Working through mutations in a three-helix minibinder against a DUF2505 domain protein

The target is a DUF2505 domain-containing protein from Gammaproteobacteria, and the binder is a 90-residue minibinder.

Target sequence: MSIEYKFRANIDQVFALLTDAEYLVDRCLELGELSADCTVEDDNDEIVITLSREVERNLPSFLARLFDSRQKIEMIERWKDKGNIRHGSYVLKVEGQPIVLEAEMHLKADGNDSCTYTISHSAKAQMPLIGRRVESFIVSQTESGARAELDHLAAALA

Starting binder sequence: DEDLDEEMEEILEDFIDDVEEVLSEARSSSSSSSSRAEIEEKLLDALDDFMQRVAAVAERSGGGGAGFFDFLFFDVFLFFNRAVPQVFRQ

Predicted structure:
């Protein structure tokens, strides 16, 4: 499943926020997450982003007896290239769950004042019997969250 | 959001009830080898129904969840994954 998002901003402006540790933490908190910690570093012509975050969930009472309402999430994101087409990917792990979310991304300039971001997700679930269904479901549920984050970035540039 | 939380809670409770009903049936008929394939099919049907109902809620709420992910689903899947193997180890 692939999501396409058009920014009315220069690719360098968009990329600067996408790779800014302070912005990424601020976005997490502004979207309602409990905490976030981010580092961004160059690693042999790659930008490597490590983002650790914690969210609060409103669990119904029967799940609250079995599971903690707080969930930790770890992501490593990598970006290559600095020209008119930039390639990214990430791996996101949900702590305590046998689930990994992966993504592939492109950021492409559409001239000097706009660019297009694309992202496609895949999931890996190490669950007997239900793994394929879980993987498909998780991917189907990624669009709204991804758009909310991209909307936030677009607003930050306006 | 309170209305969405209530609908999601109902969907989750229905799913858990369906799974528990199937697992209870499996314990009662523990003698039949053909019942394993039938039990697995019923569990998958319950899961499919759950996922379809959740997806419908998400679509109606216009891209609905707060934040990047609705992480509630992971606990439901983990509950399912823990409960099912116990039946087949009896």
């Amino acid at each position: 499943m692939s999501i396409e998002y058009k920014f009315r901003a220069n690719i360098d402006q968009v990329f600067a926020l996408l790779t800014d540790a302070e912005y990424l933490v601020d976005r997490c908190l502004e979207l309602g997450e409990l905490s976030a910690d981010c580092t961004v570093e160059d690693d042999n012509d790659e930008i490597v982003i490590t983002l650790s975050r914690e969210v609060e969930r409103n669990l119904p009472s029967f799940l609250a007896r079995l599971f903690d309402s707080r969930q930790k999430i770890e992501m490593i994101e990598r970006w290559k290239d600095k020209g008119n087409i930039r390639h990214g990917s990430y791996v996101l792990k949900v702590e305590g769950q046998p689930i990994v979310l992966e993504a592939e991304m492109h950021l492409k300039a559409d001239g000097n004042d706009s660019c297009t971001y694309t992202i496609s997700h895949s999931a890996k679930a190490q669950m007997p019997l239900i793994g394929r269904r879980v993987e498909s479901f998780i991917v189907s549920q990624t669009e709204s969250g991804a758009r909310a984050e991209l909307d936030h970035l677009a607003a930050a540039l306006a | 959001d309170e209305d969405l939380d209530e609908e999601m809670e109902e969907i989750l409770e229905d799913f858990i009830d369906d799974v528990e009903e199937v697992l209870s049936e499996a314990r009662s008929s523990s003698s039949s080898s053909s019942s394993r394939a039938e039990i697995e099919e019923k569990l998958l049907d319950a899961l499919d129904d759950f996922m379809q109902r959740v997806a419908a809620v998400a679509e109606r709420s216009g891209g609905g969840g707060a934040g990047f992910f609705d992480f509630l689903f992971f606990d439901v899947f983990l509950f399912f994954n823990r409960a099912v193997p116990q039946v087949f180890r009896q």

Nothing here was measured: the structures are computed models, and each effect was worked out by comparing the interface scores that a structure prediction model gave before and after a change.

The first round tried phenylalanine 68 to leucine, near the start of the binder's third helix. Once it is introduced, the binder is predicted to become neither tighter nor weaker, so the starting design stayed the best so far. Phe68 had packed against the target's Leu92 and Glu149, while Leu68 rested on the target's Gly145 instead. Both side chains are greasy, which may be why the swap cost so little.

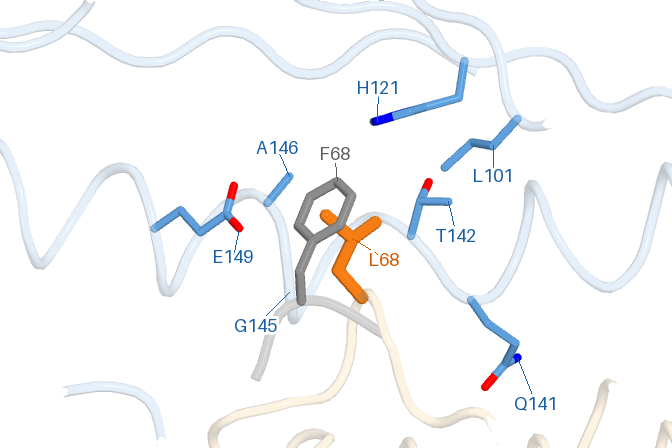
Close-up of phenylalanine 68 to leucine, with the old side chain in gray, the new one in orange and the target's residues, including Leu101, Gln141 and Gly145, in blue. The close-ups each come from a single predicted structure, whose polar contacts are dashed; a bond that most other predictions lack is treated as absent in the text.

The second round combined three mutations on helix 3: glycine 67 to asparagine, phenylalanine 71 to methionine and leucine 78 to lysine. Engagement of the target by this variant was predicted to wane, and it was dropped. Phe71 had packed on the target's Val55, Arg57 and Ile73, and Leu78 on its Phe67 and Gln97, while Gly67 made only slight contact. The model could not place the new variant reliably, so there are no new contacts to compare. A charged lysine beside greasy Phe67 is one plausible problem, but the three changes can't be separated.

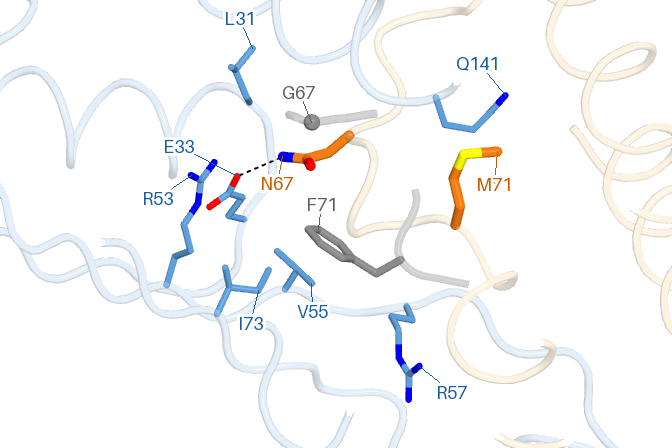
Close-up of phenylalanine 71 to methionine and glycine 67 to asparagine, with the target's Arg53, Val55, Arg57 and Ile73.

Next came alanine 58 to arginine, near the end of helix 2. Where this is made, the binder's affinity is predicted to climb, and Arg58 was carried forward. The small alanine had only grazed the target's Gln141. Arginine packed against that residue and hydrogen-bonded to it, though Phe68 lost its packing on the target's Glu149. The likely reason is that a long, polar side chain can reach a polar partner that alanine could not.

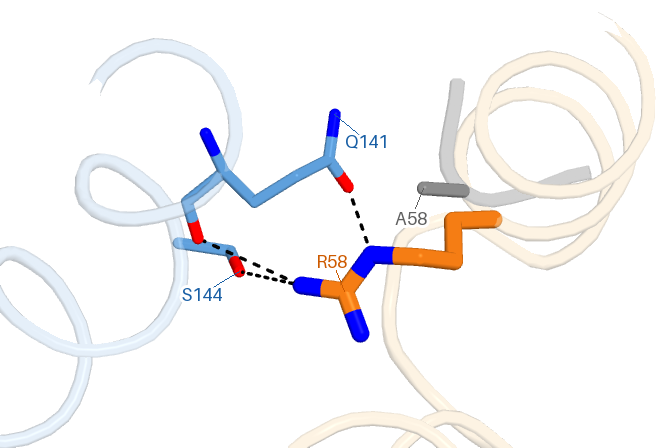
Close-up of alanine 58 to arginine, with the target's Gln141 and Ser144.

The fourth round tried aspartate 70 to phenylalanine on helix 3. Once it is introduced, the binder is predicted to become weaker, so Asp70 stayed. The aspartate had no steady partner on the target, whereas the phenylalanine packed on the target's Ile138 and Gln141. On contacts alone this looks like a gain, so they don't explain the result.

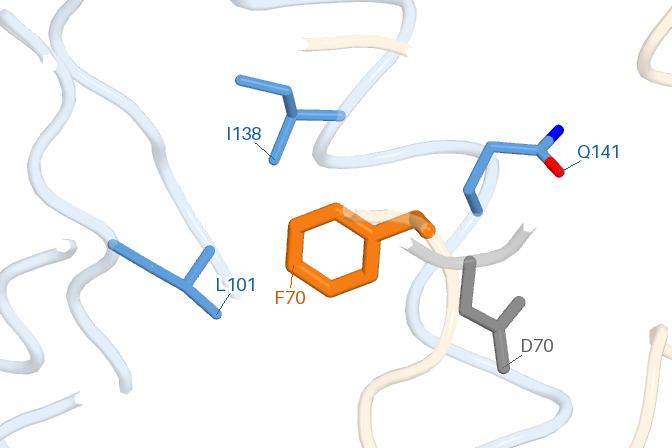
Close-up of aspartate 70 to phenylalanine, with the target's Leu101, Ile138 and Gln141.

Then leucine 78, further along helix 3, was changed to glycine. Engagement of the target by the leucine 78 to glycine variant was predicted to intensify by a large margin, and Gly78 joined the best design so far. Leu78 had packed on the target's Phe67 and Pro98, and glycine left only light contact with Gln97 and Met127. But the whole binder shifted: helix 1 gained a hydrogen bond from Asp3 to the target's Asn58, packing of Ile16 on Leu66, and a salt bridge from Glu20 to Arg65, while Leu12 lost Pro60. Removing the bulk may have let the binder settle into a better position.

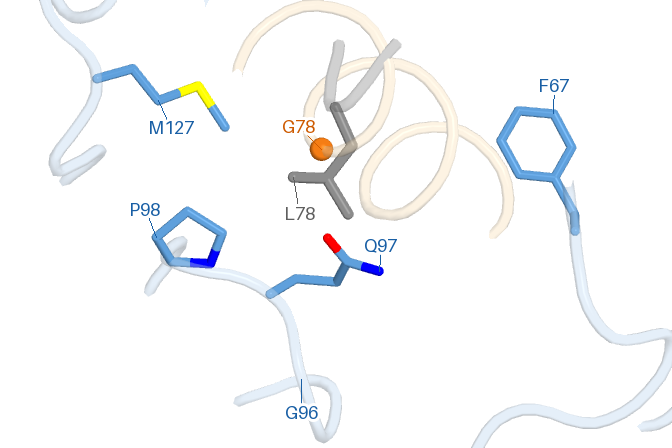
Close-up of leucine 78 to glycine, with the target's Phe67, Gln97, Pro98 and Met127.

The sixth round took phenylalanine 71 to tyrosine. Where this is made, the binder's affinity is predicted to be preserved, so Phe71 stayed. In the shifted pose, Phe71 packed on the target's Arg53, Ile73, Leu92 and Val94, and its backbone hydrogen-bonded to Gln71. Tyrosine kept the backbone bond and the three greasy neighbors, and traded packing on Arg53 for a hydrogen bond to it. That looks like a fair exchange, since tyrosine is still aromatic but adds a polar group.

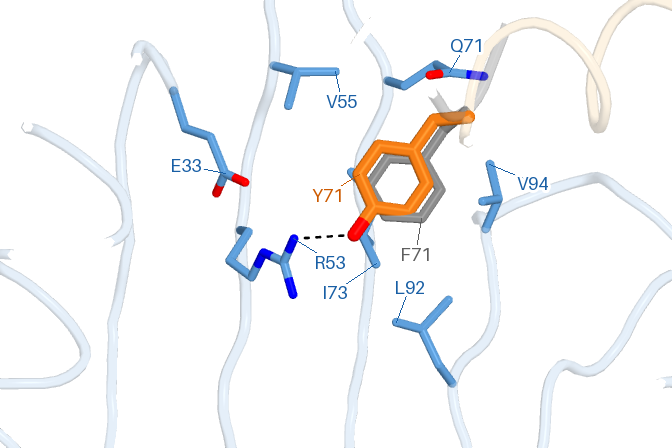
Close-up of phenylalanine 71 to tyrosine, with the target's Arg53, Gln71, Ile73, Leu92 and Val94.

Another triple followed: glutamate 13 to aspartate on helix 1, with phenylalanine 71 to tyrosine and aspartate 75 to lysine on helix 3. Once these are introduced, the binder is predicted to become far weaker, and none was kept. Glu13 had packed on the target's Phe62. Asp75 had formed a salt bridge with Arg57, hydrogen bonds to Gln71 and Gln97, and packing on Phe67 and Gln71. The new variant had no reliable pose. Tyr71 was harmless alone, so suspicion falls on the other two, perhaps chiefly on lysine, which would set positive charge against Arg57.

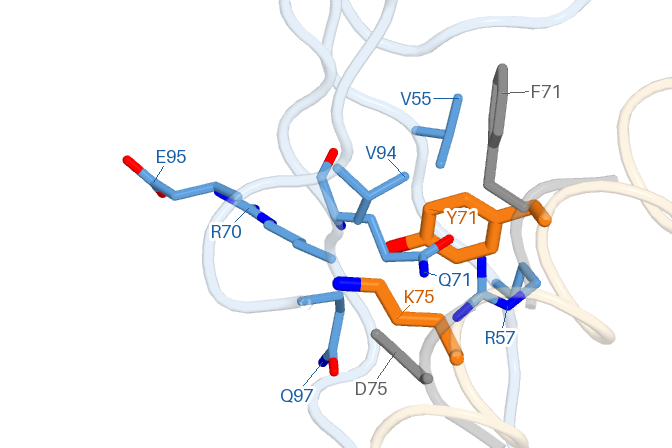
Close-up of phenylalanine 71 to tyrosine and aspartate 75 to lysine, laid onto the earlier design's pose, with the target's Arg57, Gln71 and Gln97.

In round eight, methionine 51 on helix 2 became isoleucine. Engagement of the target by this variant was predicted to persist unchanged, so Met51 stayed for the time being. Methionine had packed on the target's Arg133, Val134 and Phe137, and the shorter isoleucine held only Phe137. Small gains elsewhere, such as Leu43 on the target's Leu129, may have made up for the loss.

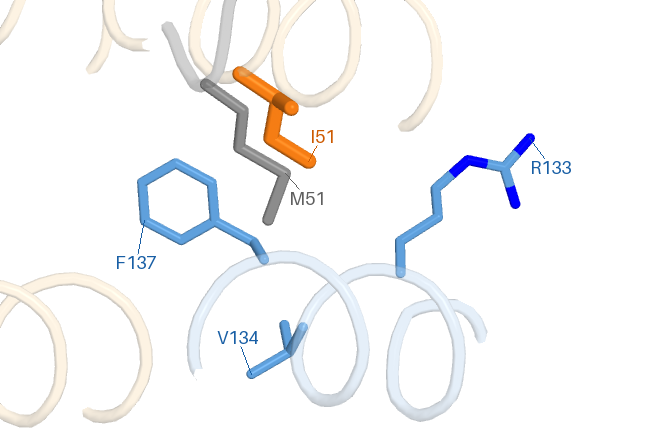
Close-up of methionine 51 to isoleucine, with the target's Arg133, Val134 and Phe137.

Round nine joined valine 54 to isoleucine on helix 2 with phenylalanine 74 to tyrosine and aspartate 75 to glutamine on helix 3. Where these are made, the binder's affinity is predicted to slip, and they were dropped. Ile54 nearly lost the target's Phe137. Tyr74 kept Val94, Ile99 and Ile138 but gave up Gln97. Gln75 hydrogen-bonded to Gln71 and to the backbone of Asp68 and Arg70, yet the salt bridge with Arg57 was gone. The pose also shifted, costing helix 1 its polar links to Asn58 and Arg65. Losing the charge at 75 is a reasonable suspect, though not an isolated one.

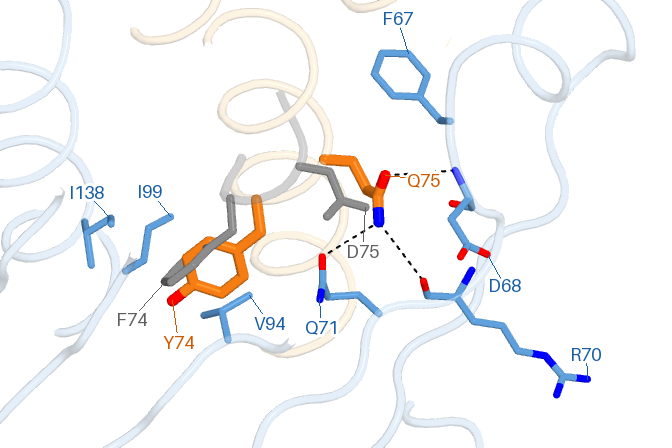
Close-up of phenylalanine 74 to tyrosine and aspartate 75 to glutamine, with the target's Phe67, Asp68, Arg70, Gln71 and Ile138.

The tenth round was aspartate 48 to tryptophan on helix 2. Once it is introduced, the binder is predicted to become far weaker, so Asp48 stayed. Aspartate had held a salt bridge with the target's Arg133. Tryptophan has no negative charge to offer that arginine, and it is much bulkier. The model gave no dependable placement for the variant.

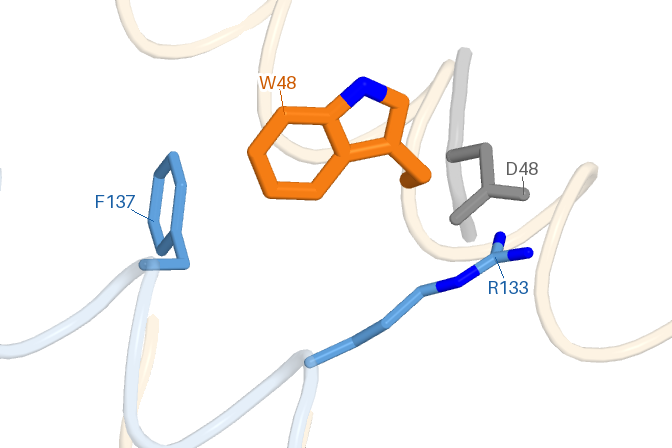
Close-up of aspartate 48 to tryptophan, with the target's Arg133 and Phe137.

Round eleven changed phenylalanine 77, on helix 3, to tyrosine. Engagement of the target by this variant was predicted to wane severely, and Phe77 was retained. Both side chains packed on the same target residues: Ile99, Met127, Val134, Phe137 and Ile138. Those neighbors are all greasy, and the tyrosine showed no hydrogen bond to the target, so its polar hydroxyl probably sits there at a cost.

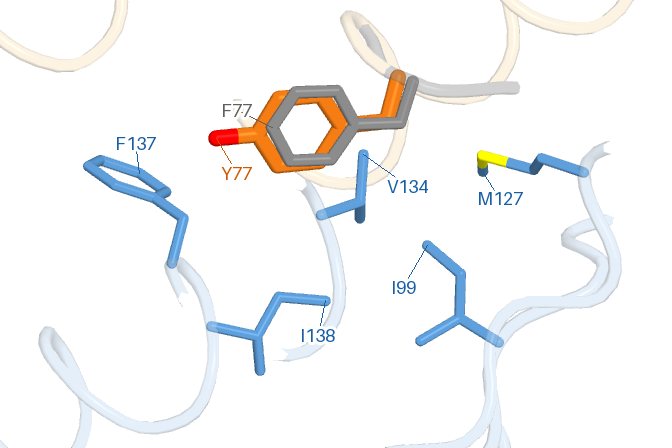
Close-up of phenylalanine 77 to tyrosine, with the target's Ile99, Met127, Val134, Phe137 and Ile138.

The next round combined glutamate 13 to glutamine, phenylalanine 71 to tyrosine and phenylalanine 73 to isoleucine. Where these are made, the binder's affinity is predicted to be preserved, so the best design so far was unchanged. Gln13 still packed on the target's Phe62, Ile73 still packed on Phe137, and Tyr71 again bonded to Arg53. Each replacement kept its main neighbor, which fits the flat result.

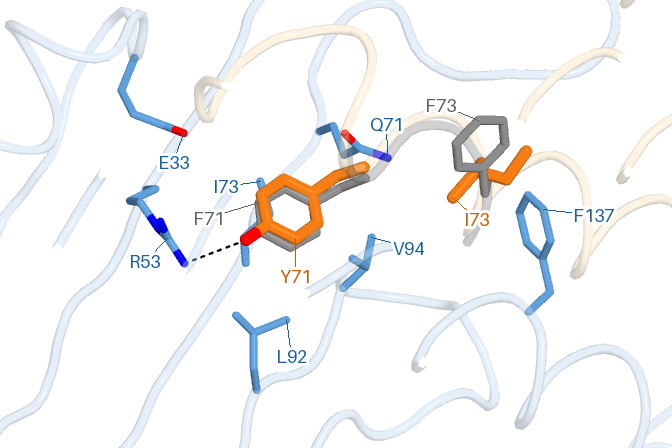
Close-up of phenylalanine 71 to tyrosine and phenylalanine 73 to isoleucine, with the target's Arg53, Gln71, Ile73 and Phe137.

Round thirteen was glutamate 9 to lysine on helix 1. Once it is introduced, the binder is predicted to become neither tighter nor weaker, and Glu9 stayed. Both side chains packed on the target's Pro60. Neither found a charged partner there, so reversing the charge probably had little to act on.

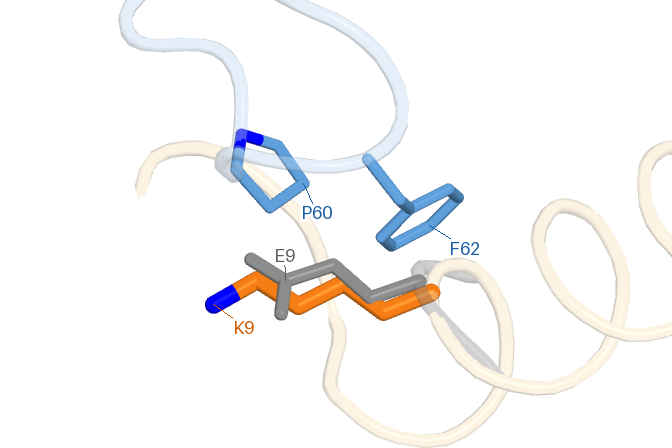
Close-up of glutamate 9 to lysine, with the target's Pro60 and Phe62.

Round fourteen put together aspartate 48 to valine, phenylalanine 69 to tryptophan and phenylalanine 77 to tryptophan. Engagement of the target by this variant was predicted to wane drastically, and it was discarded. It gave up the salt bridge to Arg133, and it enlarged both Phe69, which packed on the target's Leu101 and Thr142, and the well-packed Phe77. No trustworthy pose emerged. The lost charge at 48 may well have contributed, but the shares can't be divided.

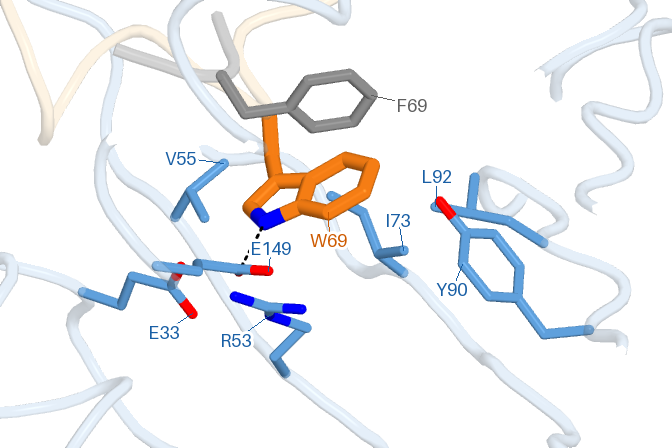
Close-up of phenylalanine 69 to tryptophan, with the target's Val55, Ile73, Tyr90 and Leu92.

Round fifteen combined glutamate 9 to phenylalanine, methionine 51 to isoleucine and phenylalanine 88 to methionine. Where these are made, the binder's affinity is predicted to climb, and all three were carried forward. Phe9 packed on the target's Leu59, Pro60 and Leu63, where glutamate had touched only Pro60. Ile51 kept Phe137, and residue 88 had no steady contact before or after. The greasy surface under Phe9 makes it the likeliest contributor, especially as Ile51 alone had changed little, but no variant isolates it.

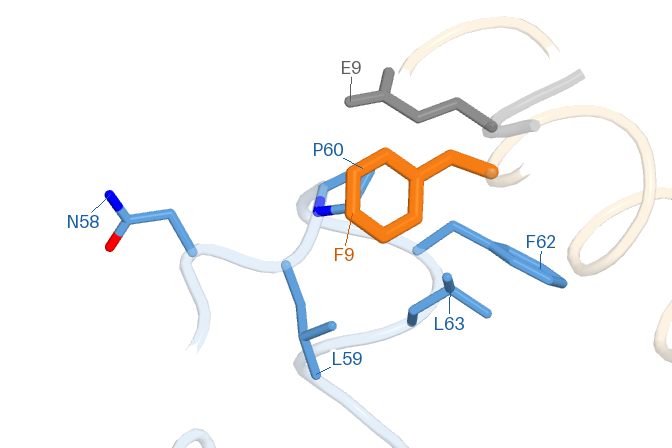
Close-up of glutamate 9 to phenylalanine, with the target's Leu59, Pro60, Phe62 and Leu63.

That makes the round fifteen design the best overall, predicted to bind far more tightly than the starting one. It carries Phe9, Ile51, Arg58, Gly78 and Met88.

Final binder sequence: DEDLDEEMFEILEDFIDDVEEVLSEARSSSSSSSSRAEIEEKLLDALDDFIQRVAAVRERSGGGGAGFFDFLFFDVFGFFNRAVPQVMRQ

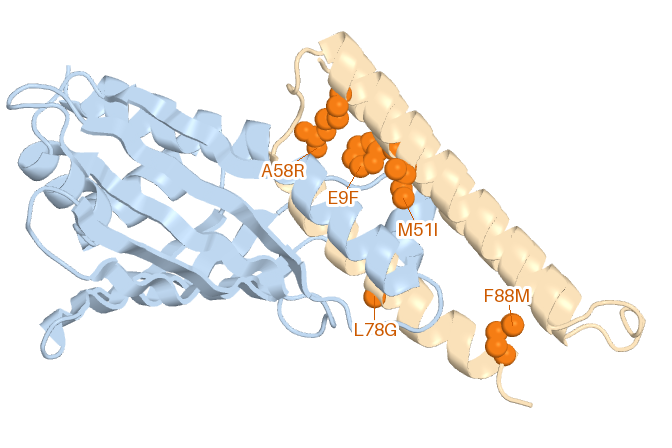
The whole final complex, with the target in pale blue, the binder in pale orange and the side chains that differ from the start as orange spheres.

So what does this target want from a binder? The predictions favor a greasy core on helix 3 with charges placed around it. Position 77 should stay phenylalanine: tyrosine alone was heavily penalized, and tryptophan appeared only in a failed group. Position 71 accepts phenylalanine or tyrosine, while methionine there is doubtful. Position 48 wants an acid facing the target's Arg133. Position 75 probably does too, facing Arg57, though its replacements were only tried alongside others. Position 58 favors arginine, within reach of Gln141. Position 78 favors glycine over leucine, so more contact is not always better, and phenylalanine at 70 teaches the same lesson. On helix 1, position 9 probably gains from a large greasy side chain over Leu59, Pro60 and Leu63. Positions 51 and 68 tolerate a change of greasy side chain. Above all, avoid removing the acid that faces Arg133, or adding a polar group to the greasy pocket around Phe77.